Our target is acyl-coenzyme A thioesterase 13 from spider mites, the Tetranychidae. The site is a stretch of beta sheet, with neighbouring loops and a short helical segment, and against it sits a helical minibinder of 90 residues.

Here is the target: MSTPVLSVIRTLMKKRIERDNFDKILEKVVITNAGQGKLTAEMIVGQEHSNRSQNIHGGLIATLIDVLSTLALASTDVESSPDLNNFTESASASVQLNVTYIRPVSVGQTLLIECNTLNRGRTMAYLSVDLFNKNDGKLIARGSHTKILFTKTHSE

And here is the starting binder: DDDDDSENARALRAYLADPAARLQLLVSVASVLKSHLERQSARAAASGAPLLTDEELYRRVLRIIEDDFEEVNPGPLTPEEIAAIRRQFE

Backbone model:
């Protein structure tokens, strides 16, 4: 089921994938829920996502954390927007991305990705992400992401 | 709703609890803010405004960090943290 916020977030994701060759590696991500600074997504791990051991590449896990937590944050902007048809993301910069790798996930298995906005201040946003193997429910990685917002206060 | 906010606050305090990680974050934030404000100052100078001095940049960056940090309640910046931030402007 798609809400208006989820639809906008899915459109933002689609635009990222269409614009940037690097982000195209995320084309198989399915965002299943978004709103109130939270986002849930799933992805089946394919060969294109794997390292030499046939497990998801650690760099891709970091990319998922970066991109999807940013979209989770964007859901708060979408919810406060007067015009959802012309919504654009605010400028921001990543300051810190931390990843703790706990378990591997093999090609053919499904990632479950849960993003949360811990706090959004005037200038700084603090985000967290947990990744699970959907097949057995086990935690595979945990991320934190700190961003600086260049929007309403500073104009970019 | 109340439980979600309390859990988020607890998670954030845990995230910022390690002094070394907190210091590294503050230095990185200061560097990014400095670069951003330098670009804004340069654009304003192209329209006739004076460039911000290093001291003015430092004070604006420190104020931004202090204001946002107070909101997340991990405690005030320590003298070591302030000194590390100031070193970004020297």
């Amino acid at each position: 089921m798609s809400t208006p916020v989820l639809s906008v977030i899915r459109t933002l994701m689609k635009k990222r994938i269409e614009r940037d060759n690097f982000d195209k590696i995320l084309e198989k991500v399915v965002i299943t829920n978004a709103g109130q600074g939270k986002l849930t997504a799933e992805m089946i791990v394919g060969q294109e996502h794997s390292n030499r051991s046939q497990n998801i590449h650690g760099g891709l896990i970091a990319t998922l954390i970066d991109v999807l937590s940013t979209l989770a944050l964007a859901s708060t902007d979408v919810e406060s927007s007067p015009d959802l048809n012309n919504f654009t993301e605010s400028a921001s910069a990543s300051v810190q991305l931390n990843v703790t790798y706990i378990r591997p996930v093999s090609v053919g298995q499904t990632l479950l990705i849960e993003c949360n906005t811990l706090n959004r201040g005037r200038t700084m946003a603090y985000l967290s992400v947990d990744l699970f193997n959907k097949n057995d429910g086990k935690l595979i990685a945990r991320g934190s992401h700190t961003k600086i917002l260049f929007t309403k206060t500073h104009s970019e | 709703d109340d439980d979600d906010d309390s859990e988020n606050a607890r998670a954030l305090r845990a995230y910022l609890a390690d002094p070394a990680a907190r210091l590294q974050l503050l230095v990185s934030v200061a560097s990014v803010l400095k670069s951003h404000l330098e670009r804004q100052s340069a654009r304003a100078a192209a329209s006739g405004a004076p460039l911000l001095t290093d001291e003015e940049l430092y004070r604006r960056v420190l104020r931004i960090i202090e204001d946002d940090f107070e909101e997340v309640n991990p405690g005030p910046l320590t003298p070591e943290e302030i000194a590390a931030i100031r070193r970004q402007f020297e």

Nothing has been tested at the bench, so every structure and every effect on binding is a model's prediction. Residues I mention with numbers above 90 belong to the target, and the rest to the binder. Each round is compared with the parent sequence, the best design up to that point.

We begin with L12T and I64V, and the binder is predicted to underperform the parent sequence. In helix 1, Leu12 lies against the target's Asn119 and Tyr126, whereas the smaller threonine meets Leu118 and Ser144. Position 64, in helix 3, keeps Thr123 and adds His154. Hydrogen bonds from Asn8 to Asn116 and from Tyr15 to Gln96 disappear, suggesting that helix 1 sits less well.

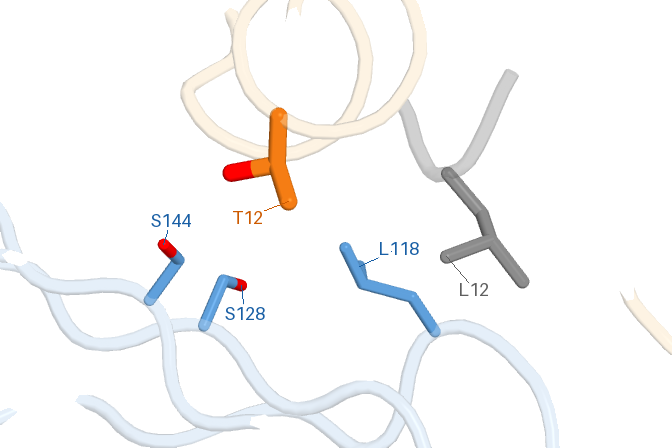
L12T near Leu118, Ser128 and Ser144, with the old binder laid onto the new pose; old side chains are gray, new ones orange and target residues blue. In every panel, a dashed line is a polar contact in that particular model; the description keeps to bonds found in a majority of the models.

With Y15M, the binder may well bind more avidly, according to the model. Tyr15, in helix 1, hydrogen-bonds to the target's Gln96 and Thr146 and leans on Tyr126 and Ser144. Methionine keeps only Tyr126, so the contacts alone don't explain the gain. Perhaps a flexible side chain fits more easily than a rigid ring. We carry Y15M forward.

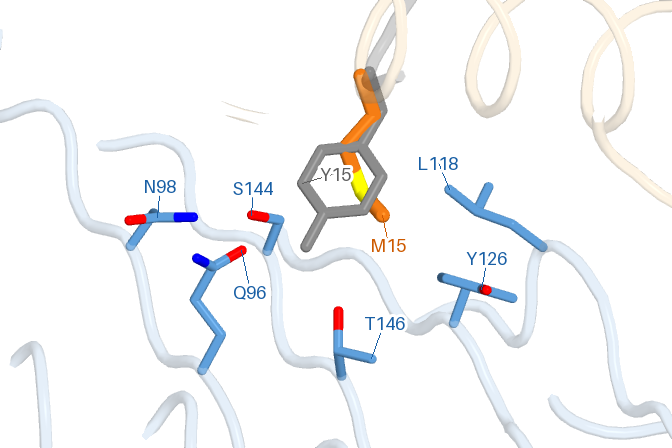
Y15M with the target's Gln96, Tyr126, Ser144 and Thr146.

Under E7P, the predicted affinity hardly moves. Neither glutamate nor proline makes lasting contact with the target, and proline is often tolerated near the start of a helix, as it is here. We keep the parent sequence.

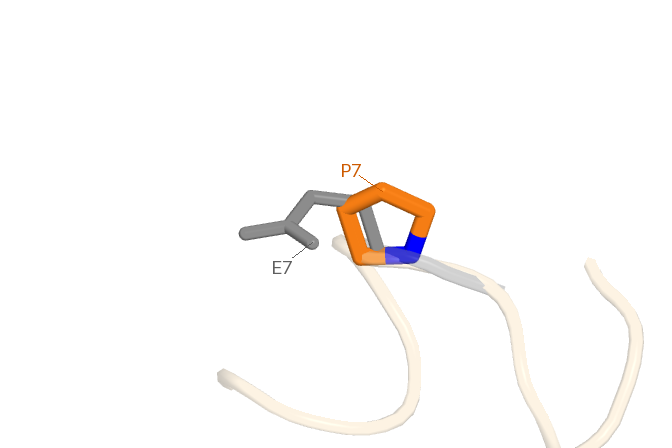
E7P, with no target residue close enough to draw.

Next, N8S with L25I is expected to weaken the complex greatly. The binder's Asn8 hydrogen-bonds to Asn116 and rests on Leu118, and the shorter serine holds neither. In helix 2, Leu25 spans Gln96 and Thr146, while isoleucine retains only Gln96. Either loss could be responsible, and we take neither mutation.

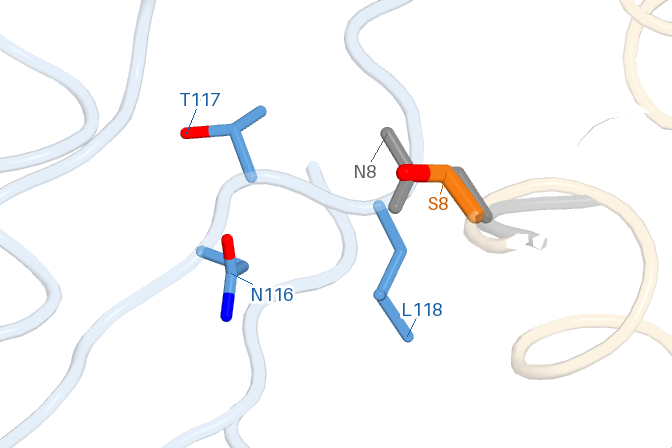
N8S beside the target's Asn116, Thr117 and Leu118.

The mutation A9M is classed by the prediction as affinity-neutral. This helix 1 position has no persistent partner on the target with either alanine or methionine, so the longer side chain apparently adds little. The parent sequence stays.

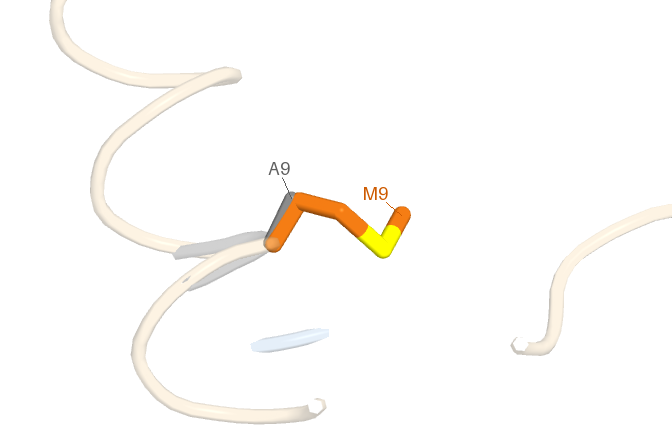
A9M, with no target residue within drawing range.

Now we assess V29W with I64H, and the modelled binder falls far short of the parent sequence. Val29, in helix 2, nestles among the target's Val95, Met124 and Ile148. Tryptophan touches only Met124, possibly because it is too bulky for that hydrophobic patch. His64 still meets Thr123, but its share of the damage is unknown.

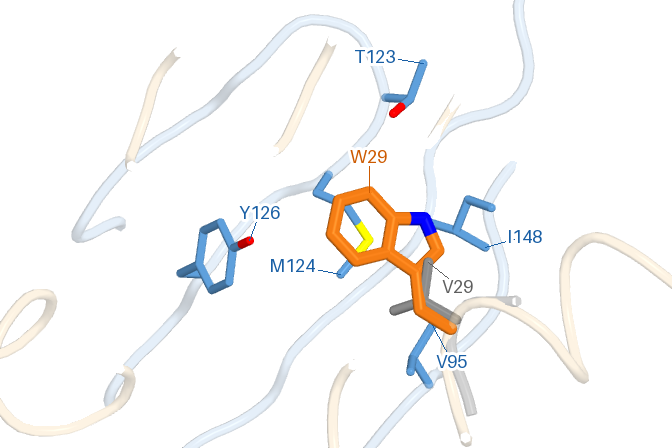
V29W among the target's Val95, Thr123, Met124, Tyr126 and Ile148.

With A11E, S28G and V32F, the binder is expected to hold the target more tightly. In helix 1, Glu11 keeps alanine's contact with Leu118 and adds a hydrogen bond to Ser128. In helix 2, position 28 only grazes Val95 before and after, while Phe32 extends valine's reach from Val95 and Ile148 to Ala93 and Phe150. Both a new polar contact and wider hydrophobic coverage could help, and this round can't separate them. All three mutations join the parent sequence.

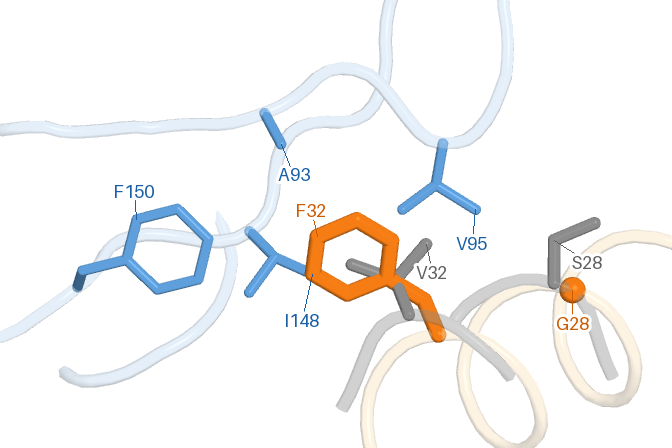
V32F and S28G with the target's Ala93, Val95, Ile148 and Phe150.

Under N8A and L33F, the computed affinity drops sharply. Ala8 still touches the target's Leu118 but cannot hydrogen-bond to Asn116. In helix 2, Phe33 meets Ile148 just as leucine does, adding bulk without a new partner. Serine at position 8 loses the same hydrogen bond, which points to the asparagine's amide, though neither replacement comes alone.

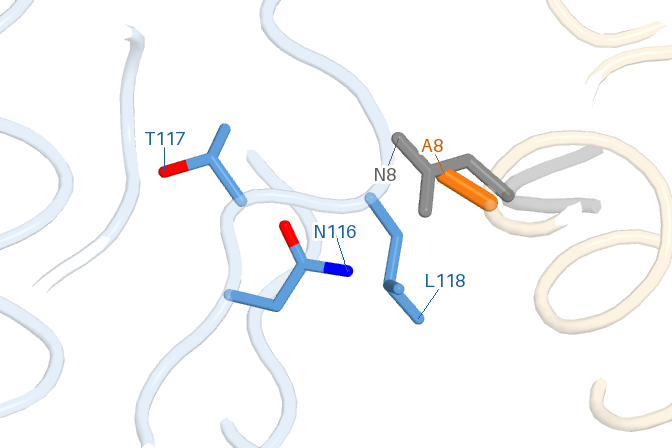
N8A next to the target's Asn116, Thr117 and Leu118.

Q40S is expected to leave the complex about as strong as before. In the starting design, Gln40 of helix 2 hydrogen-bonds to the backbone of the target's His154. In this parent sequence it has no dependable contact, and neither does serine, so there seems little to lose. We keep glutamine.

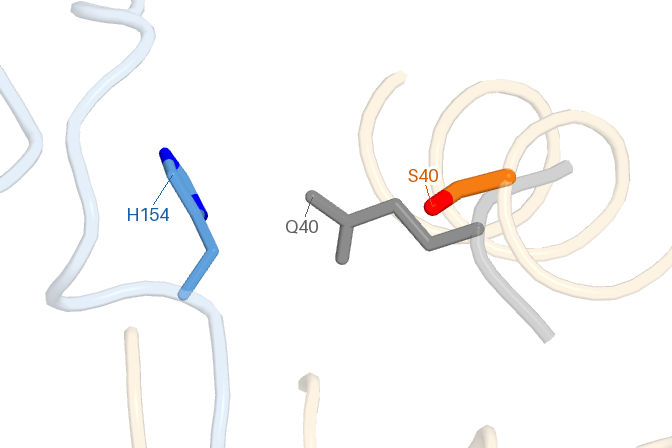
Q40S near the target's His154.

F69N comes out as affinity-neutral in the model. Phe69, in helix 3, only brushes the target's Tyr126 at this stage, and asparagine makes no lasting contact. The ring appears to contribute little to the interface, and the parent sequence is unchanged.

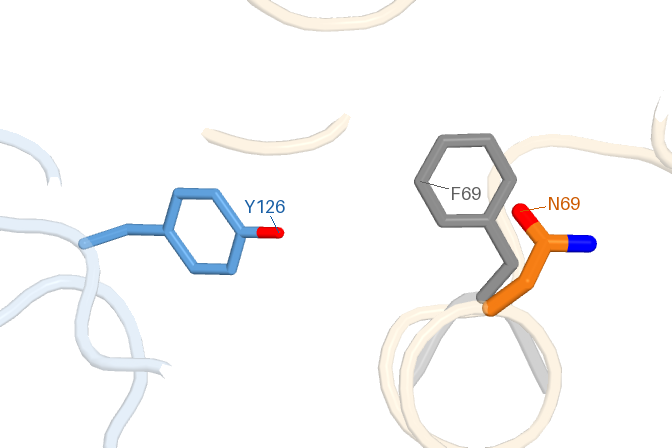
F69N near the target's Tyr126.

We then assess L12Y with V72L, and the binder is predicted to do far worse than the parent sequence. Leu12 fits against the target's Leu118, Asn119 and Tyr126, and Val72, in helix 3, also meets Tyr126. Enlarging both may crowd that ring, but the model cannot place this variant reliably, so we have no new contacts to check.

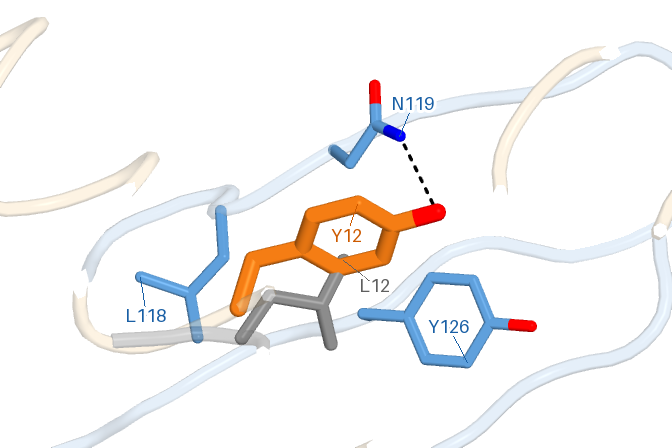
L12Y with the target's Leu118, Asn119 and Tyr126.

With R43T, D68Y and V72A, the binder is predicted to bind far less avidly. Arg43, in helix 2, has no regular partner on the target. Asp68, in helix 3, lies against Met124 and Tyr126 and hydrogen-bonds to the latter, which Val72 also touches. Swapping the carboxylate for a large ring and trimming the valine could undo this patch, though again the pose is too uncertain to say.

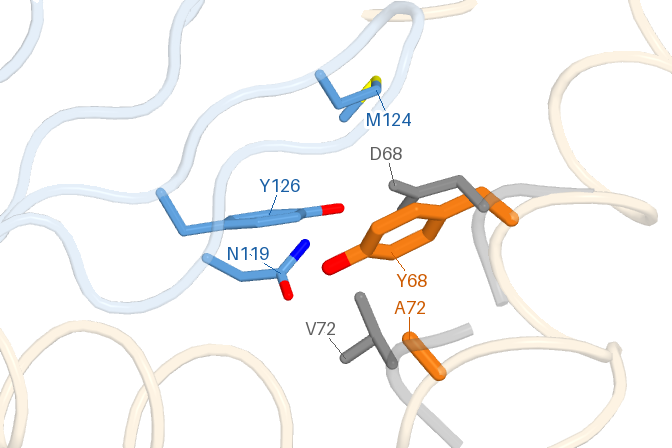
D68Y and V72A, laid onto the earlier design's pose, with the target's Asn119, Met124 and Tyr126.

Under L12I, L33T and V72L, the modelled affinity falls steeply. Ile12 keeps leucine's partners, and Leu72 adds Asn119 to its contact with Tyr126, but the small, polar Thr33 scarcely reaches Ile148, which Leu33 covers. Elsewhere, Phe32 loses Phe150, and Asp68 leaves Tyr126 for the backbone of Met124. New contacts, including a salt bridge from the binder's Asp67 to Arg122, apparently don't compensate.

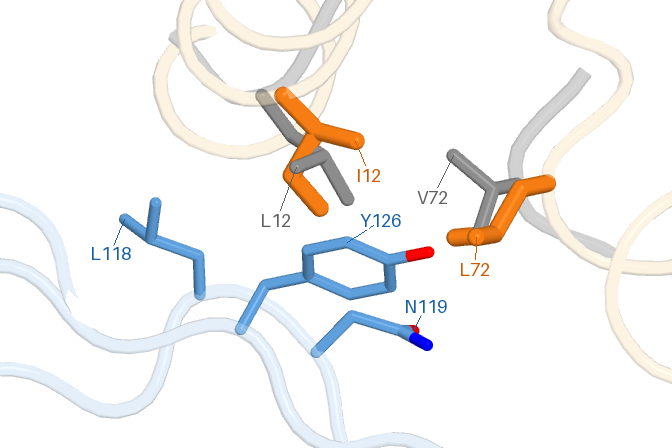
L12I and V72L around the target's Leu118, Asn119 and Tyr126.

Q24H, L25F and R43E, all in helix 2, are expected to weaken the complex severely. Position 24 skims the target's Gln96 either way, and position 43 stays out of steady contact. Phe25 keeps Thr146 but trades Gln96 for Tyr126. Like isoleucine, it fails to span both of leucine's partners, so shape may matter here, although the charge reversal at 43 could also contribute.

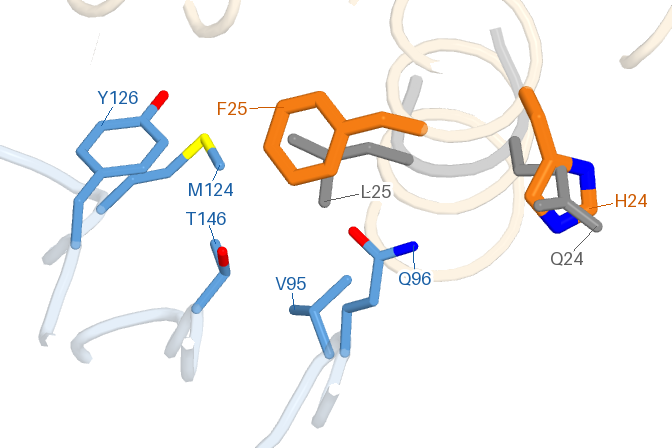
L25F and Q24H with the target's Val95, Gln96, Met124, Tyr126 and Thr146.

E71I with V72F is classed in the prediction as strongly affinity-reducing. Glu71, in helix 3, lightly touches the target's Asn119, Arg120 and Gly121, a polar stretch that probably suits an acid. Isoleucine just grazes Gly121 and Arg122. Phe72 adds Asn119 to valine's contact with Tyr126, while Asp68 again abandons Tyr126, this time for the backbone of Thr123 and Met124.

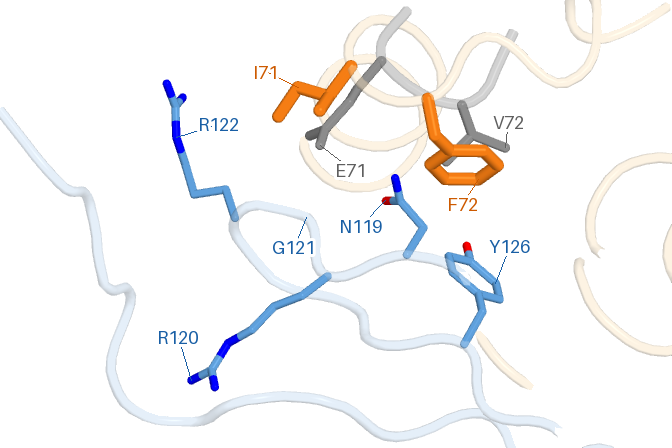
E71I and V72F with the target's Asn119, Arg120, Gly121, Arg122 and Tyr126.

We assess E7P and A9M together, and the binder is predicted to outperform the parent sequence. Position 7 remains away from the target, but Met9 now reaches Asn119, which alanine does not. Glu71 gains a hydrogen bond to that same residue, while Val72 loses Tyr126. Proline may help set the start of helix 1. Each mutation was neutral alone in an earlier parent sequence, so the gain may depend on the pairing or on the intervening changes. We carry both forward.

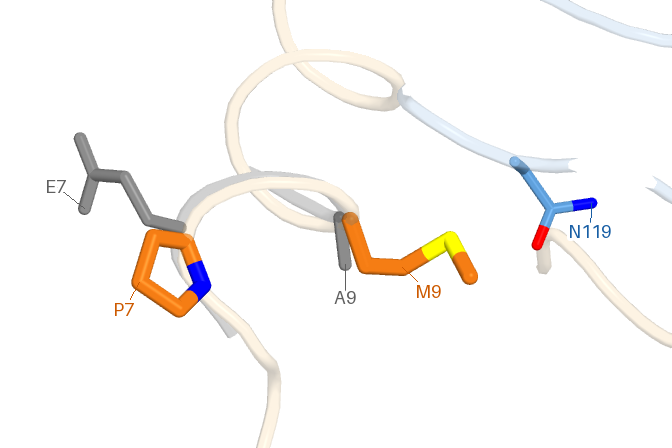
A9M and E7P with the target's Asn119.

With E71L, the model expects the binder to bind much less avidly. Leucine cannot make glutamate's hydrogen bond to the target's Asn119, and only skims Gly121 and Arg122. Asp68 once more shifts from Tyr126 to the backbone of Thr123 and Met124, and Phe69 picks up Met124. This single mutation echoes the isoleucine variant, suggesting that a polar side chain at 71 helps position helix 3. Glutamate stays.

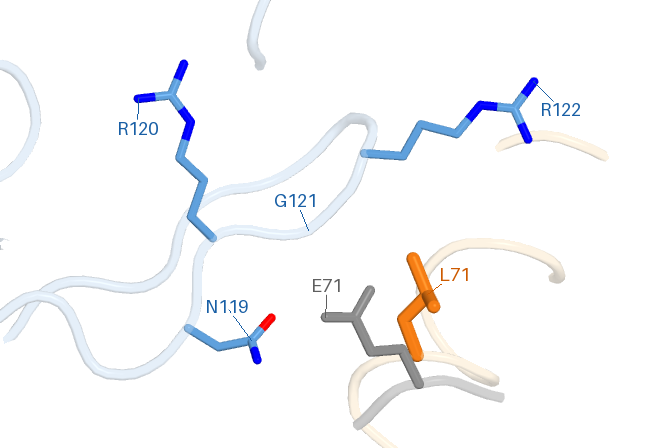
E71L beside the target's Asn119, Arg120, Gly121 and Arg122.

Under F32V, the predicted affinity is essentially unchanged. Restoring valine gives up the target's Ala93 and Phe150 but keeps Val95 and Ile148. Val29 picks up Val95, and Glu71 loses its hydrogen bond to Asn119. So the ring is dispensable in this background, and that hydrogen bond alone may not explain the cost of E71L. We keep phenylalanine.

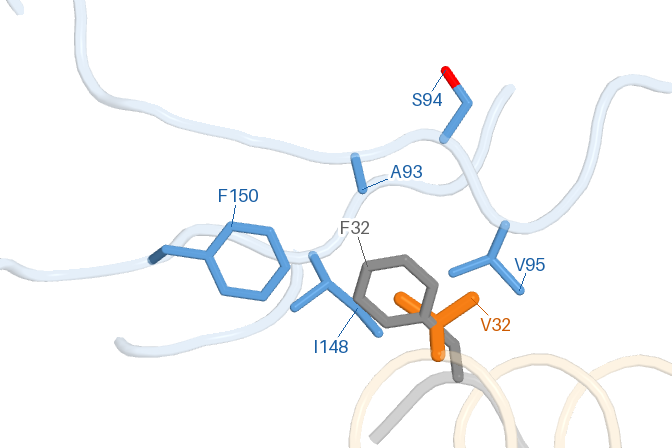
F32V with the target's Ala93, Ser94, Val95, Ile148 and Phe150.

The best design overall therefore carries E7P, A9M, A11E, Y15M, S28G and V32F. It is predicted to bind far better than the starting binder, with a confidently modelled interface.

Here is its sequence: DDDDDSPNMRELRAMLADPAARLQLLVGVASFLKSHLERQSARAAASGAPLLTDEELYRRVLRIIEDDFEEVNPGPLTPEEIAAIRRQFE

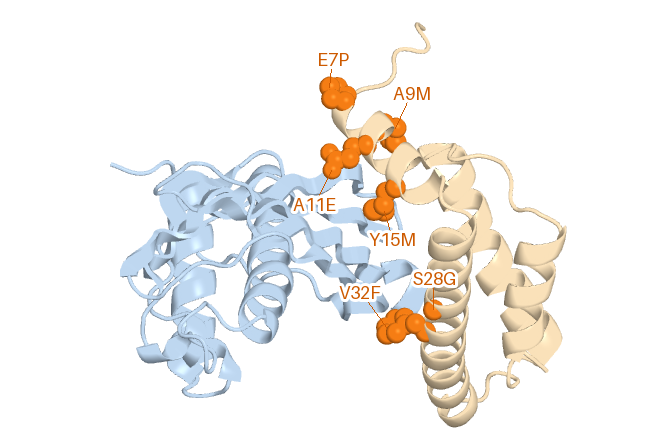
The final complex, with the target pale blue, the binder pale orange and side chains that differ from the start as orange spheres.

So what does this target want? In helix 1, the predictions favor asparagine at 8, hydrogen-bonding to Asn116 and the backbone of Thr117, and leucine at 12, against Leu118 and Tyr126. They prefer methionine to tyrosine at 15. Glu11 beside Leu118, and Met9 at Asn119 along with Pro7, have support only as parts of combinations.

In helix 2, they favor hydrophobic side chains of fitting size: leucine at 25 across Gln96 and Thr146, valine at 29 against Met124, leucine at 33 on Ile148, and either valine or phenylalanine at 32 over Val95 and Ile148. His36 extends the interface to Phe150 and His154. In helix 3, Ile64 rests on Thr123, and the predictions favor acids at 68 and 71, facing Tyr126 and Asn119. Positions 40 and 69 tolerate the small polar replacements tried.

The clearest thing to avoid is a hydrophobic residue at 71. Variants that shorten Asn8, put rings at 12, 25, 29, 33 or 68, or replace Val72 also fare much worse in the predictions, but each carries other mutations, so those warnings are less certain.